A phenylalanine on a helix, flanked by small nonpolar residues and ringed by glutamates, is the most distinctive residue of this site. The target is a MIP18 family-like domain-containing protein from Hyphomicrobiales, and the binder is an 89-residue minibinder. All structures and binding outcomes here come from a predictive model, not from measurement.

Target sequence: MFPMPAHKISRSAILAALRDIEDPELGTDIVELGLIYAVGISEDGAVRIEMTTTTRFCPVSAFIAEAVKVRTDAVDGVSATIVEMVYDPAWSPEMMGRLPRE

Starting binder: SPPSRAARRRFVRRLKAYLIRVKAEFESERDAEEFADLMAQEGLIGQGLSMREYIDRHASMSDEEVLRNLEELARKAKRRLRRAKAARQ

Co-folded model of the target and the binder:
């Protein structure tokens, strides 16, 4: 018998996985920078991530979003990941250290 | 051994500059955005690399090797975009 891992997806495990991703301009991990605005976990194991970049028109944002999707998909119990780029509120340095909402 | 922070920053600047140039070739913002997504997929998933590994690998390459690799990714992404657009017709 295997447990039902979808109902045990850990938000902290997702955040830990995302700390391997550094903002390429600043070099600090994207969680510490406060770039992850929300992490939502559905009952079916789907994860929705709202995130931003330090500037509104970041040419490499596609690479960052893809990295977020890949790392989140690898977390135990995650069935699918949707990454949404959001720019409201605009990121500012005051967001550093903030944890994402659910 | 990992490349220096300066070497990583230099590669990231080149990747940004490259993406700006190639995205400007597209007539629509939708196509340019789709191209960028496909290029990221080819660079990361297509090679089994994390973003850190992708940056580190390219930060350790010569300028000529970096350009060659970016051109290869862009070519693959453009081919996939053309196929996706044709399927929508």
């Amino acid at each position: 018998m295997f447990p039902m891992p979808a109902h045990k997806i850990s938000r902290s495990a997702i955040l830990a996985a995302l700390r391997d991703i550094e903002d390429p301009e600043l070099g600090t991990d994207i969680v510490e920078l406060g770039l992850i605005y929300a992490v939502g976990i559905s009952e079916d194991g789907a994860v929705r991530i709202e995130m931003t970049t330090t500037t509104r028109f970041c040419p490499v944002s596609a690479f960052i979003a893809e990295a977020v999707k890949v790392r989140t998909d690898a977390v135990d119990g995650v069935s699918a990941t949707i990454v949404e780029m959001v720019y409201d509120p605009a990121w500012s340095p005051e967001m550093m250290g903030r944890l994402p909402r659910e | 051994s990992p490349p220096s922070r300066a070497a990583r920053r230099r590669f990231v600047r080149r990747l940004k500059a490259y993406l700006i140039r190639v995205k400007a070739e597209f007539e629509s913002e939708r196509d340019a955005e789709e191209f960028a997504d496909l290029m990221a997929q080819e660079g990361l998933i297509g090679q089994g690399l994390s973003m850190r590994e992708y940056i580190d690998r390219h930060a350790s390459m010569s300028d000529e090797e970096v350009l060659r690799n970016l051109e290869e990714l862009a070519r693959k992404a453009k081919r996939r975009l053309r196929r996706a657009k044709a399927a929508r017709q």

At the start, binder residues Leu15, Leu19, Ala40, Leu44 and Tyr54 surround that phenylalanine, the target's Phe63. Nearby, binder Lys16 and Arg52 form salt bridges with target Glu25 and Glu22, respectively. Every change below is made in the binder.

What happens on changing isoleucine 45 to arginine, in the binder's second helix? The change is predicted to strengthen binding greatly, and this mutant becomes the current lead. Isoleucine lies against target Glu66 and Val70, whereas arginine forms a salt bridge with Glu66, despite approaching the positive charge of target Lys69. Elsewhere, binder Arg5 gains a hydrogen bond to the backbone of target Leu26. A polar side chain probably suits this charged edge better than a branched hydrocarbon.

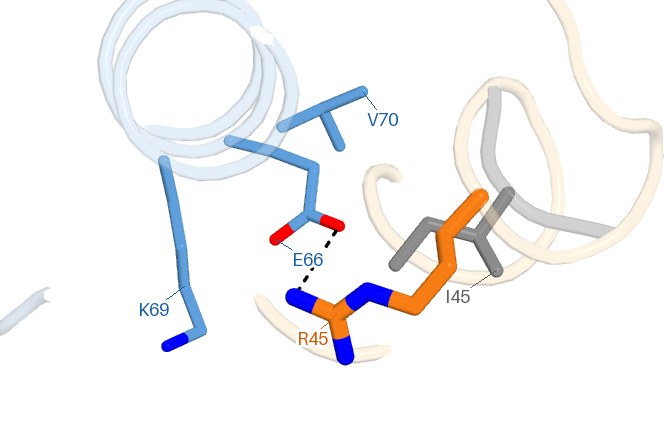
Isoleucine 45 to arginine, with the old side chain in gray, the new one in orange, and target Glu66, Lys69 and Val70 in blue. Throughout, dashed lines are the polar contacts of just the one model drawn; a bond that most other predictions lack is treated as absent in the text.

How does arginine 45 to serine compare? It is predicted to be neutral, so arginine stays. A hydrogen bond to target Glu66 replaces the salt bridge, and binder Arg5 loses its bond to target Leu26. Neither the salt bridge nor that distant bond therefore seems essential to the earlier gain, which may owe more to replacing isoleucine with something polar.

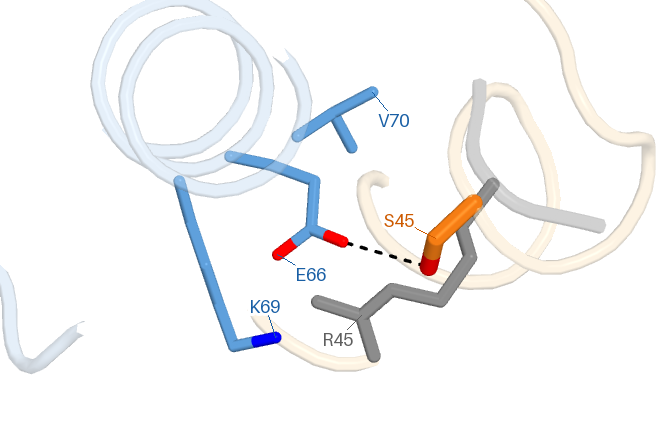
Arginine 45 to serine, beside target Glu66, Lys69 and Val70.

What does alanine 40 to methionine do, earlier in the same helix? It is predicted to be strongly deleterious and is dropped. Alanine's methyl group rests against target Ala62, Phe63 and Glu66, while the mutant cannot be placed reliably on the target. The likely reason is that the two helices approach too closely to admit a long side chain.

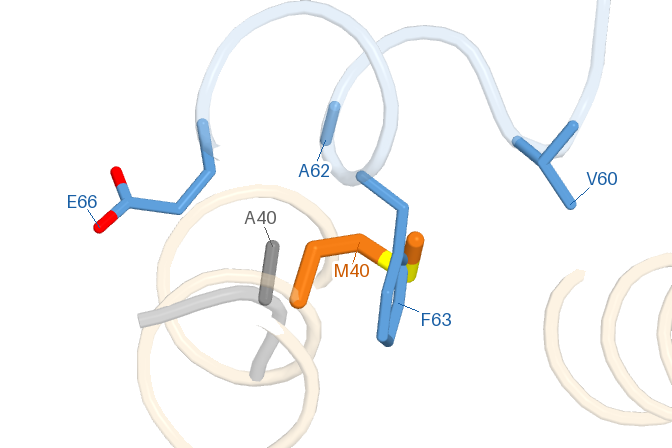
Alanine 40 to methionine, overlaid on the earlier design's pose, with target Val60, Ala62, Phe63 and Glu66.

What about leucine 44 to lysine, one turn along? This is predicted to weaken binding sharply, and leucine remains. Leucine covers target Phe63, Glu66 and Ala67; with lysine, no dependable bound arrangement emerges. Although lysine could in principle pair with Glu66, burying its charge against the phenylalanine and alanine probably costs too much.

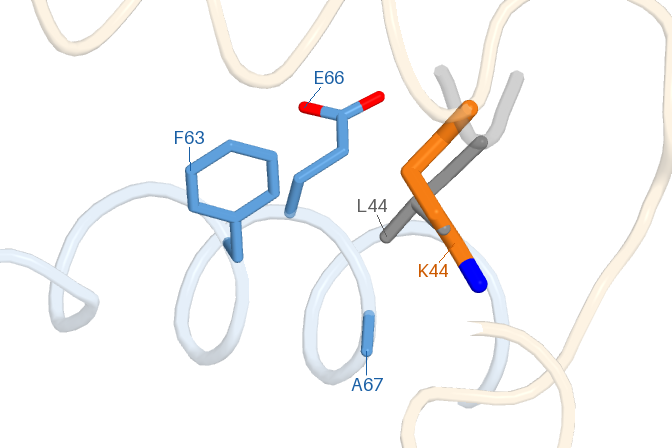
Leucine 44 to lysine, with target Phe63, Glu66 and Ala67.

How does methionine 51 to leucine fare, in the third helix? It is predicted to be beneficial and joins the current lead. Methionine reaches target Pro24, Ile64 and Ala67, while leucine keeps only Ile64 and Ala67, and the bond from binder Arg5 to target Leu26 disappears. The contacts alone do not explain the gain, though the less flexible leucine may fit this nonpolar patch at a lower cost in freedom of motion.

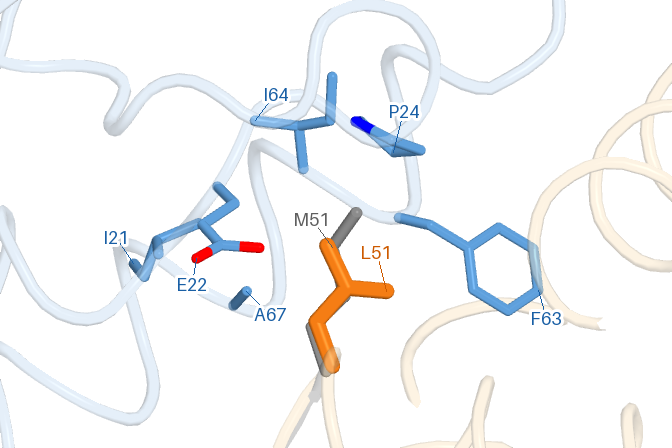
Methionine 51 to leucine, near target Pro24, Phe63, Ile64 and Ala67.

What follows from pairing arginine 9 to leucine with tyrosine 54 to phenylalanine? Together they are predicted to strengthen binding, and both are carried forward. In the first helix, Arg9 only grazes target Glu25, whereas Leu9 settles against it. In the third, Phe54 keeps tyrosine's contact with target Phe63 while shedding the hydroxyl. Closer packing or a less polar ring could each help, but neither change is tested alone.

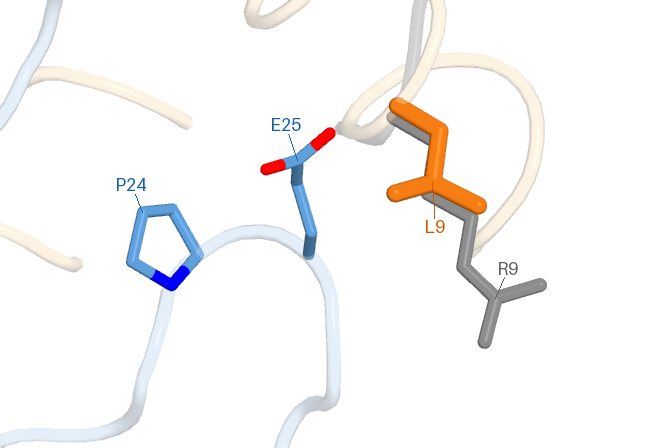
Arginine 9 to leucine, beside target Pro24 and Glu25.

What of lysine 16 to isoleucine together with methionine 39 to glycine? The pair is predicted to weaken binding and is set aside. In the first helix, isoleucine retains lysine's contact with target Glu25 and Pro59 and adds Val60, but gives up the Glu25 salt bridge. Binder Leu51 gains contact with target Phe63, which position 39 hardly meets in either form. The lost charge pair could be responsible, as could glycine's tendency to loosen a helix.

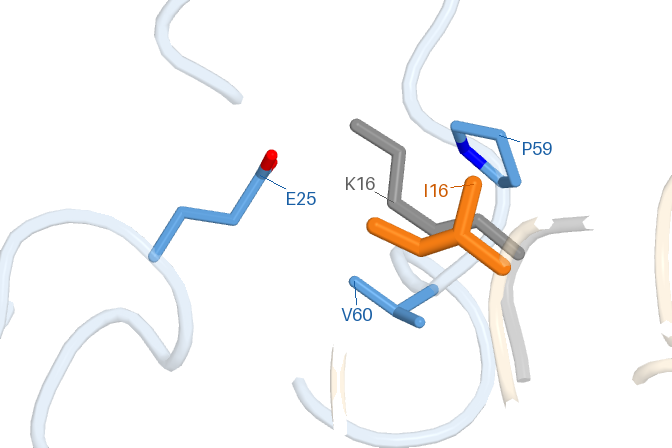
Lysine 16 to isoleucine, with target Glu25, Pro59 and Val60.

How does the binder respond to alanine 40 to leucine? Binding is predicted to weaken greatly, so Ala40 stays. The close fit against target Ala62, Phe63 and Glu66 gives way to a complex too uncertain to interpret. Leucine and methionine are both nonpolar and comfortable in helices, so their shared result points to size as the problem.

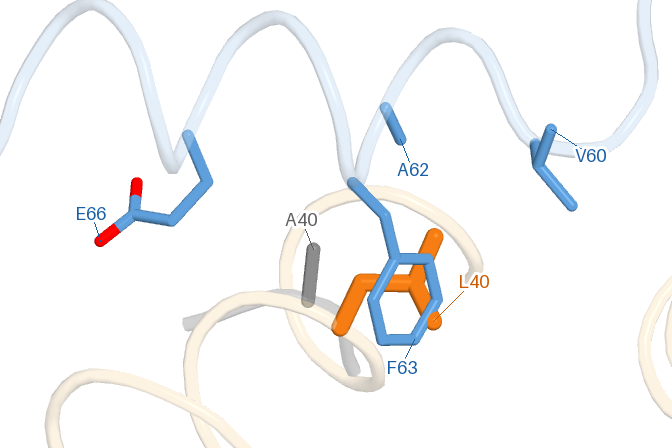
Alanine 40 to leucine, overlaid on the earlier design's pose, with target Val60, Ala62, Phe63 and Glu66.

What is the effect of leucine 44 to phenylalanine? It is predicted to be strongly deleterious and is not kept. The ring touches the same target residues as leucine, Phe63, Glu66 and Ala67, but neighboring binder Arg45 loses its salt bridge to Glu66 and its place beside Lys69 and Val70. Since serine does without that bridge, the loss is probably a symptom of a bulky ring disturbing the fit between helices.

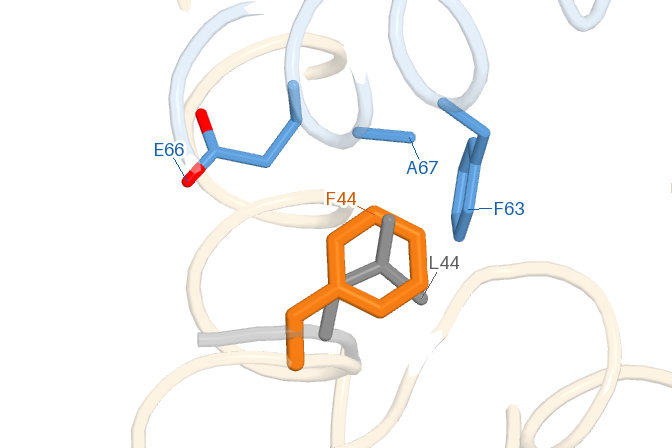
Leucine 44 to phenylalanine, with target Phe63, Glu66 and Ala67.

What if lysine 16 to isoleucine comes with arginine 52 to tyrosine? This mutant is predicted to weaken binding severely, leaving the current lead in place. Ile16 again exchanges the target Glu25 salt bridge for contact with Val60, and Tyr52, in the third helix, only brushes target Glu22, arginine's former partner. Binder Leu19 gains contact with target Pro59. Leaving both loop glutamates without their partners plausibly explains the result, though each change's share is unknown.

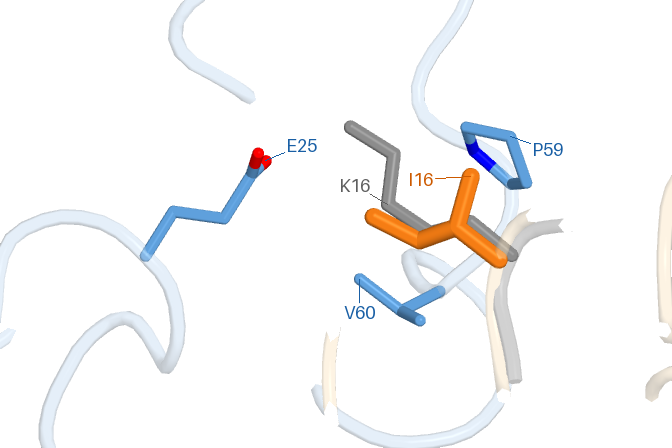
Lysine 16 to isoleucine, near target Glu25, Pro59 and Val60.

How do arginine 5 to glutamine and leucine 44 to phenylalanine behave together? They are predicted to be highly deleterious, and neither is retained. In the current lead, Arg5 of the first helix hydrogen bonds to the backbone of target Glu25, which glutamine scarcely reaches. Phe44 keeps target Glu66 and Ala67 but loses Phe63. Because Phe44 alone carries a large predicted penalty, this says little about position 5.

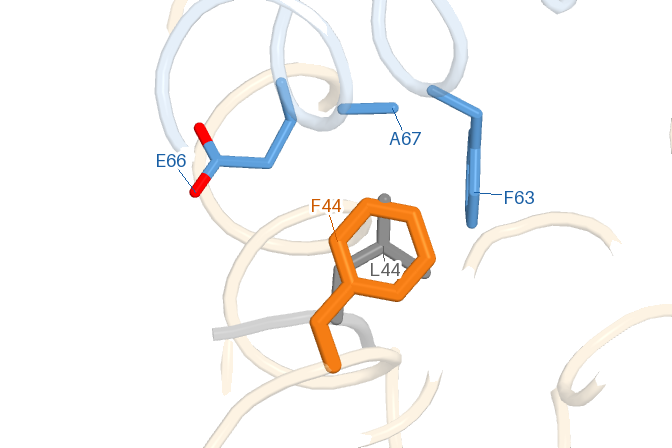
Leucine 44 to phenylalanine, facing target Phe63, Glu66 and Ala67.

What does leucine 15 to isoleucine do, in the first helix? It is predicted to leave binding about the same, and leucine stays. Isoleucine holds on to target Phe63 but loses Val60; meanwhile binder Leu19 picks up target Pro59 and binder Leu51 loses target Ala67. This nonpolar cluster appears able to absorb a modest difference in shape.

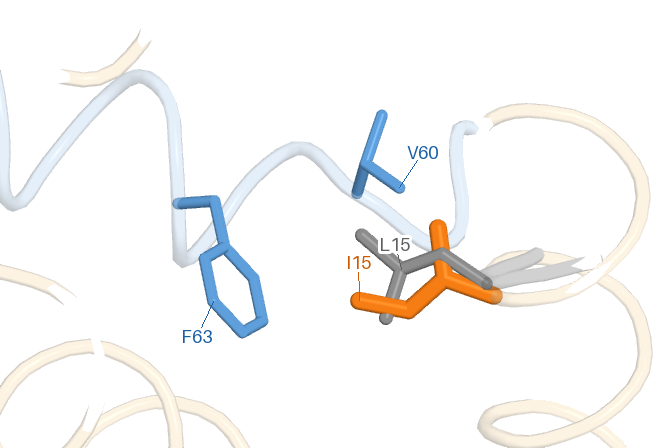
Leucine 15 to isoleucine, with target Val60 and Phe63.

What comes of arginine 45 to leucine plus leucine 51 to glutamate? A large weakening of binding is predicted, and both are discarded. Leu45 has no salt bridge and only skims target Glu66 and Val70. Glu51 trades packing against target Ile64 and Ala67 for glancing contacts, including one with the like-charged Glu22. Either mismatch may contribute: a hydrocarbon at a polar edge, or a charge on a nonpolar patch.

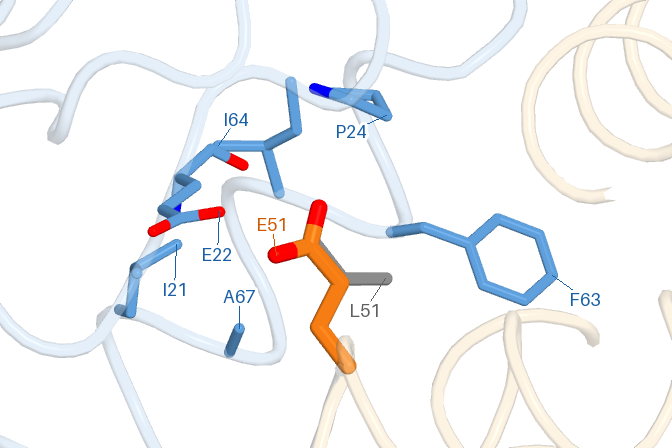
Leucine 51 to glutamate, among target Ile21, Glu22, Pro24, Ile64 and Ala67.

How does lysine 16 to glutamate fare alongside leucine 51 to isoleucine? The combination is predicted to be deleterious and goes no further. Glu16 still touches target Pro59, but puts a negative charge beside Glu25 where lysine makes a salt bridge. Ile51 keeps target Ile64 and Ala67 and adds Phe63. Repulsion is a plausible cause, although a cost from isoleucine's branching cannot be excluded.

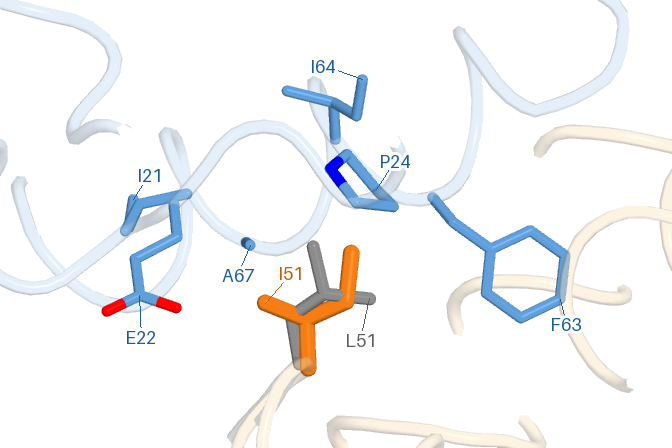
Leucine 51 to isoleucine, near target Pro24, Phe63, Ile64 and Ala67.

What about arginine 45 to histidine with arginine 52 to proline? This mutant is predicted to weaken binding greatly, so both arginines remain. Histidine makes only marginal contact with target Glu66 and Val70, and proline has no lasting contact, so the salt bridges to Glu66 and Glu22 vanish. Binder Ile55 also comes away from target Pro24. That would fit proline distorting the third helix, but the two changes cannot be separated.

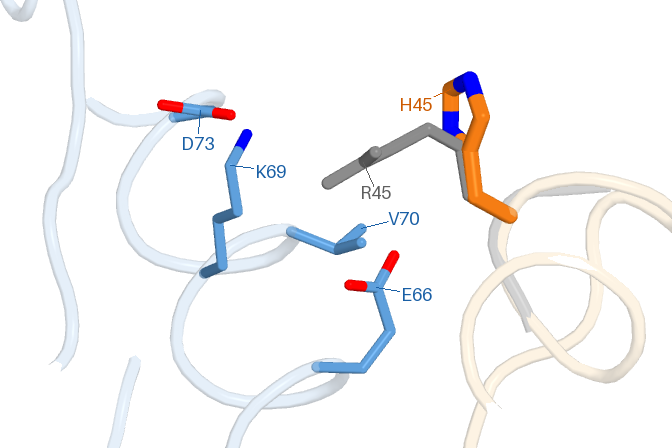
Arginine 45 to histidine, with target Glu66, Lys69, Val70 and Asp73.

Where does arginine 45 to lysine leave the design? The change is predicted to be neutral, and the current lead stands. Lysine remains near target Lys69 while losing both the Glu66 salt bridge and the contact with Val70. As with serine, polarity seems to count for more here than any particular bond.

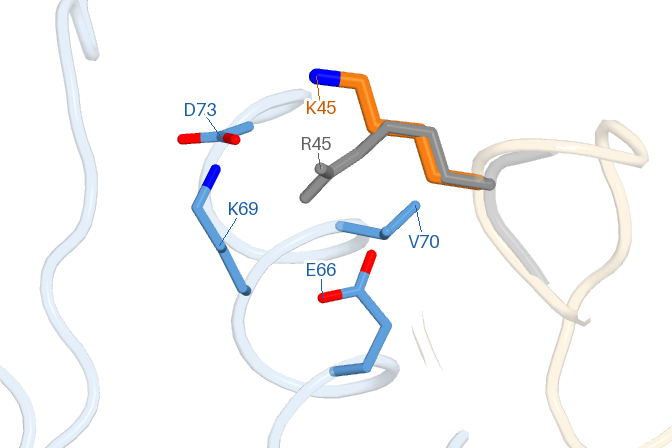
Arginine 45 to lysine, beside target Glu66, Lys69, Val70 and Asp73.

What is the result of glutamine 41 to tyrosine, in the second helix? Binding is predicted to be essentially unchanged, so glutamine is kept. Both side chains lie against target Glu66, and the ring finds no new partner. This position apparently has room for bulk that its neighbor Ala40 lacks.

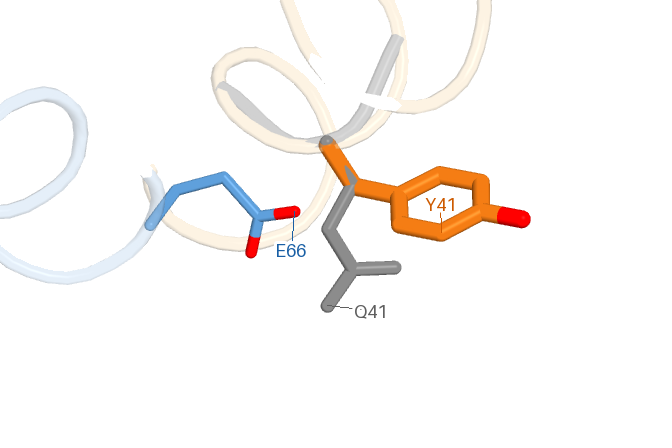
Glutamine 41 to tyrosine, next to target Glu66.

How does arginine 45 to proline turn out? It is predicted to weaken binding and is not adopted. Arginine's contacts with target Glu66 and Val70 disappear, with nothing stable in their place. Lysine loses those too without a predicted penalty, so proline's lack of a polar side chain or its strain on the helix is the likelier cause.

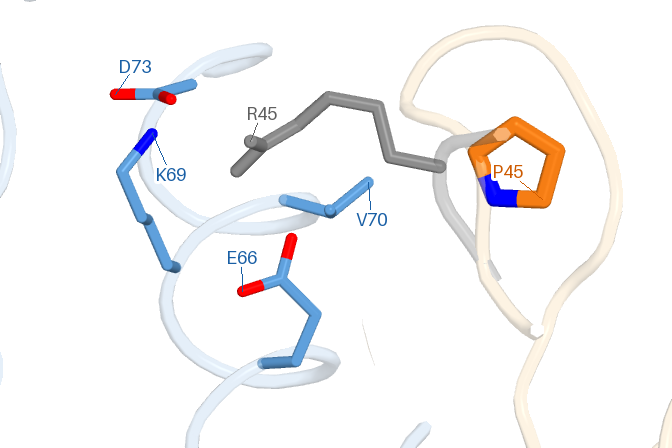
Arginine 45 to proline, with target Glu66, Lys69, Val70 and Asp73.

What happens with leucine 19 to valine and arginine 45 to serine? The pair is predicted to be neutral, and neither is carried forward. In the first helix, Val19 touches target Pro59 in place of Val60 and Phe63, while binder Lys16 takes up contact with Val60. Ser45 again replaces the salt bridge to target Glu66 with a hydrogen bond. Binder Ala40 and Leu51 lose target Glu66 and Ala67, respectively, suggesting a small rearrangement that the interface tolerates.

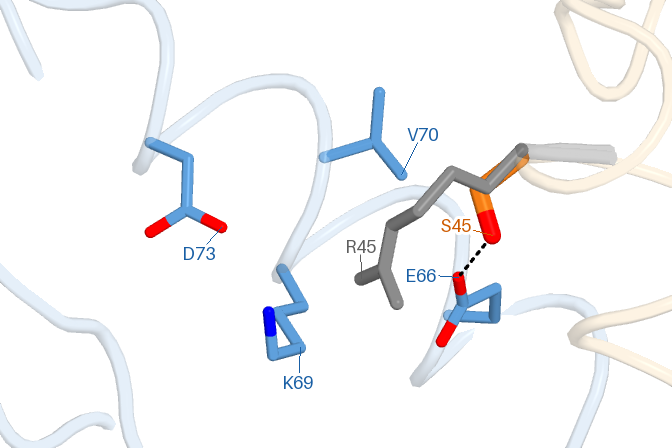
Arginine 45 to serine, near target Glu66, Lys69, Val70 and Asp73.

The best design of the series combines isoleucine 45 to arginine, methionine 51 to leucine, arginine 9 to leucine and tyrosine 54 to phenylalanine. It is predicted to bind far more strongly than the start, with a confidently modelled interface.

Its sequence: SPPSRAARLRFVRRLKAYLIRVKAEFESERDAEEFADLMAQEGLRGQGLSLREFIDRHASMSDEEVLRNLEELARKAKRRLRRAKAARQ

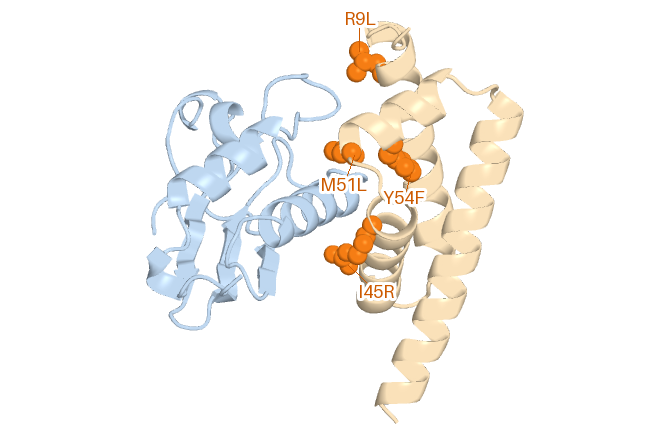
The whole final complex, with the target in pale blue, the binder in pale orange and the side chains that differ from the start as orange spheres.

The predictions favor a closely fitted nonpolar center around target Phe63, built from binder Leu15, Leu19, Ala40, Leu44 and Phe54, with Leu51 covering target Ile64 and Ala67. Position 40 should stay small, and position 44 does best as leucine, without a charge or a ring. Isoleucine is tolerated at 15, as is valine at 19 in the company of Ser45.

Around that center, the predictions favor positive side chains at binder positions 16 and 52, facing target Glu25 and Glu22, although this evidence comes from paired changes, as does the support for Leu9 and Phe54. Position 45 prefers a polar residue, with arginine, lysine and serine about equal, and position 41 accepts glutamine or tyrosine. The things to avoid are added bulk at 40 and 44, charge on the nonpolar patch, acidic side chains beside the target's loop glutamates, and proline within the contacting helices.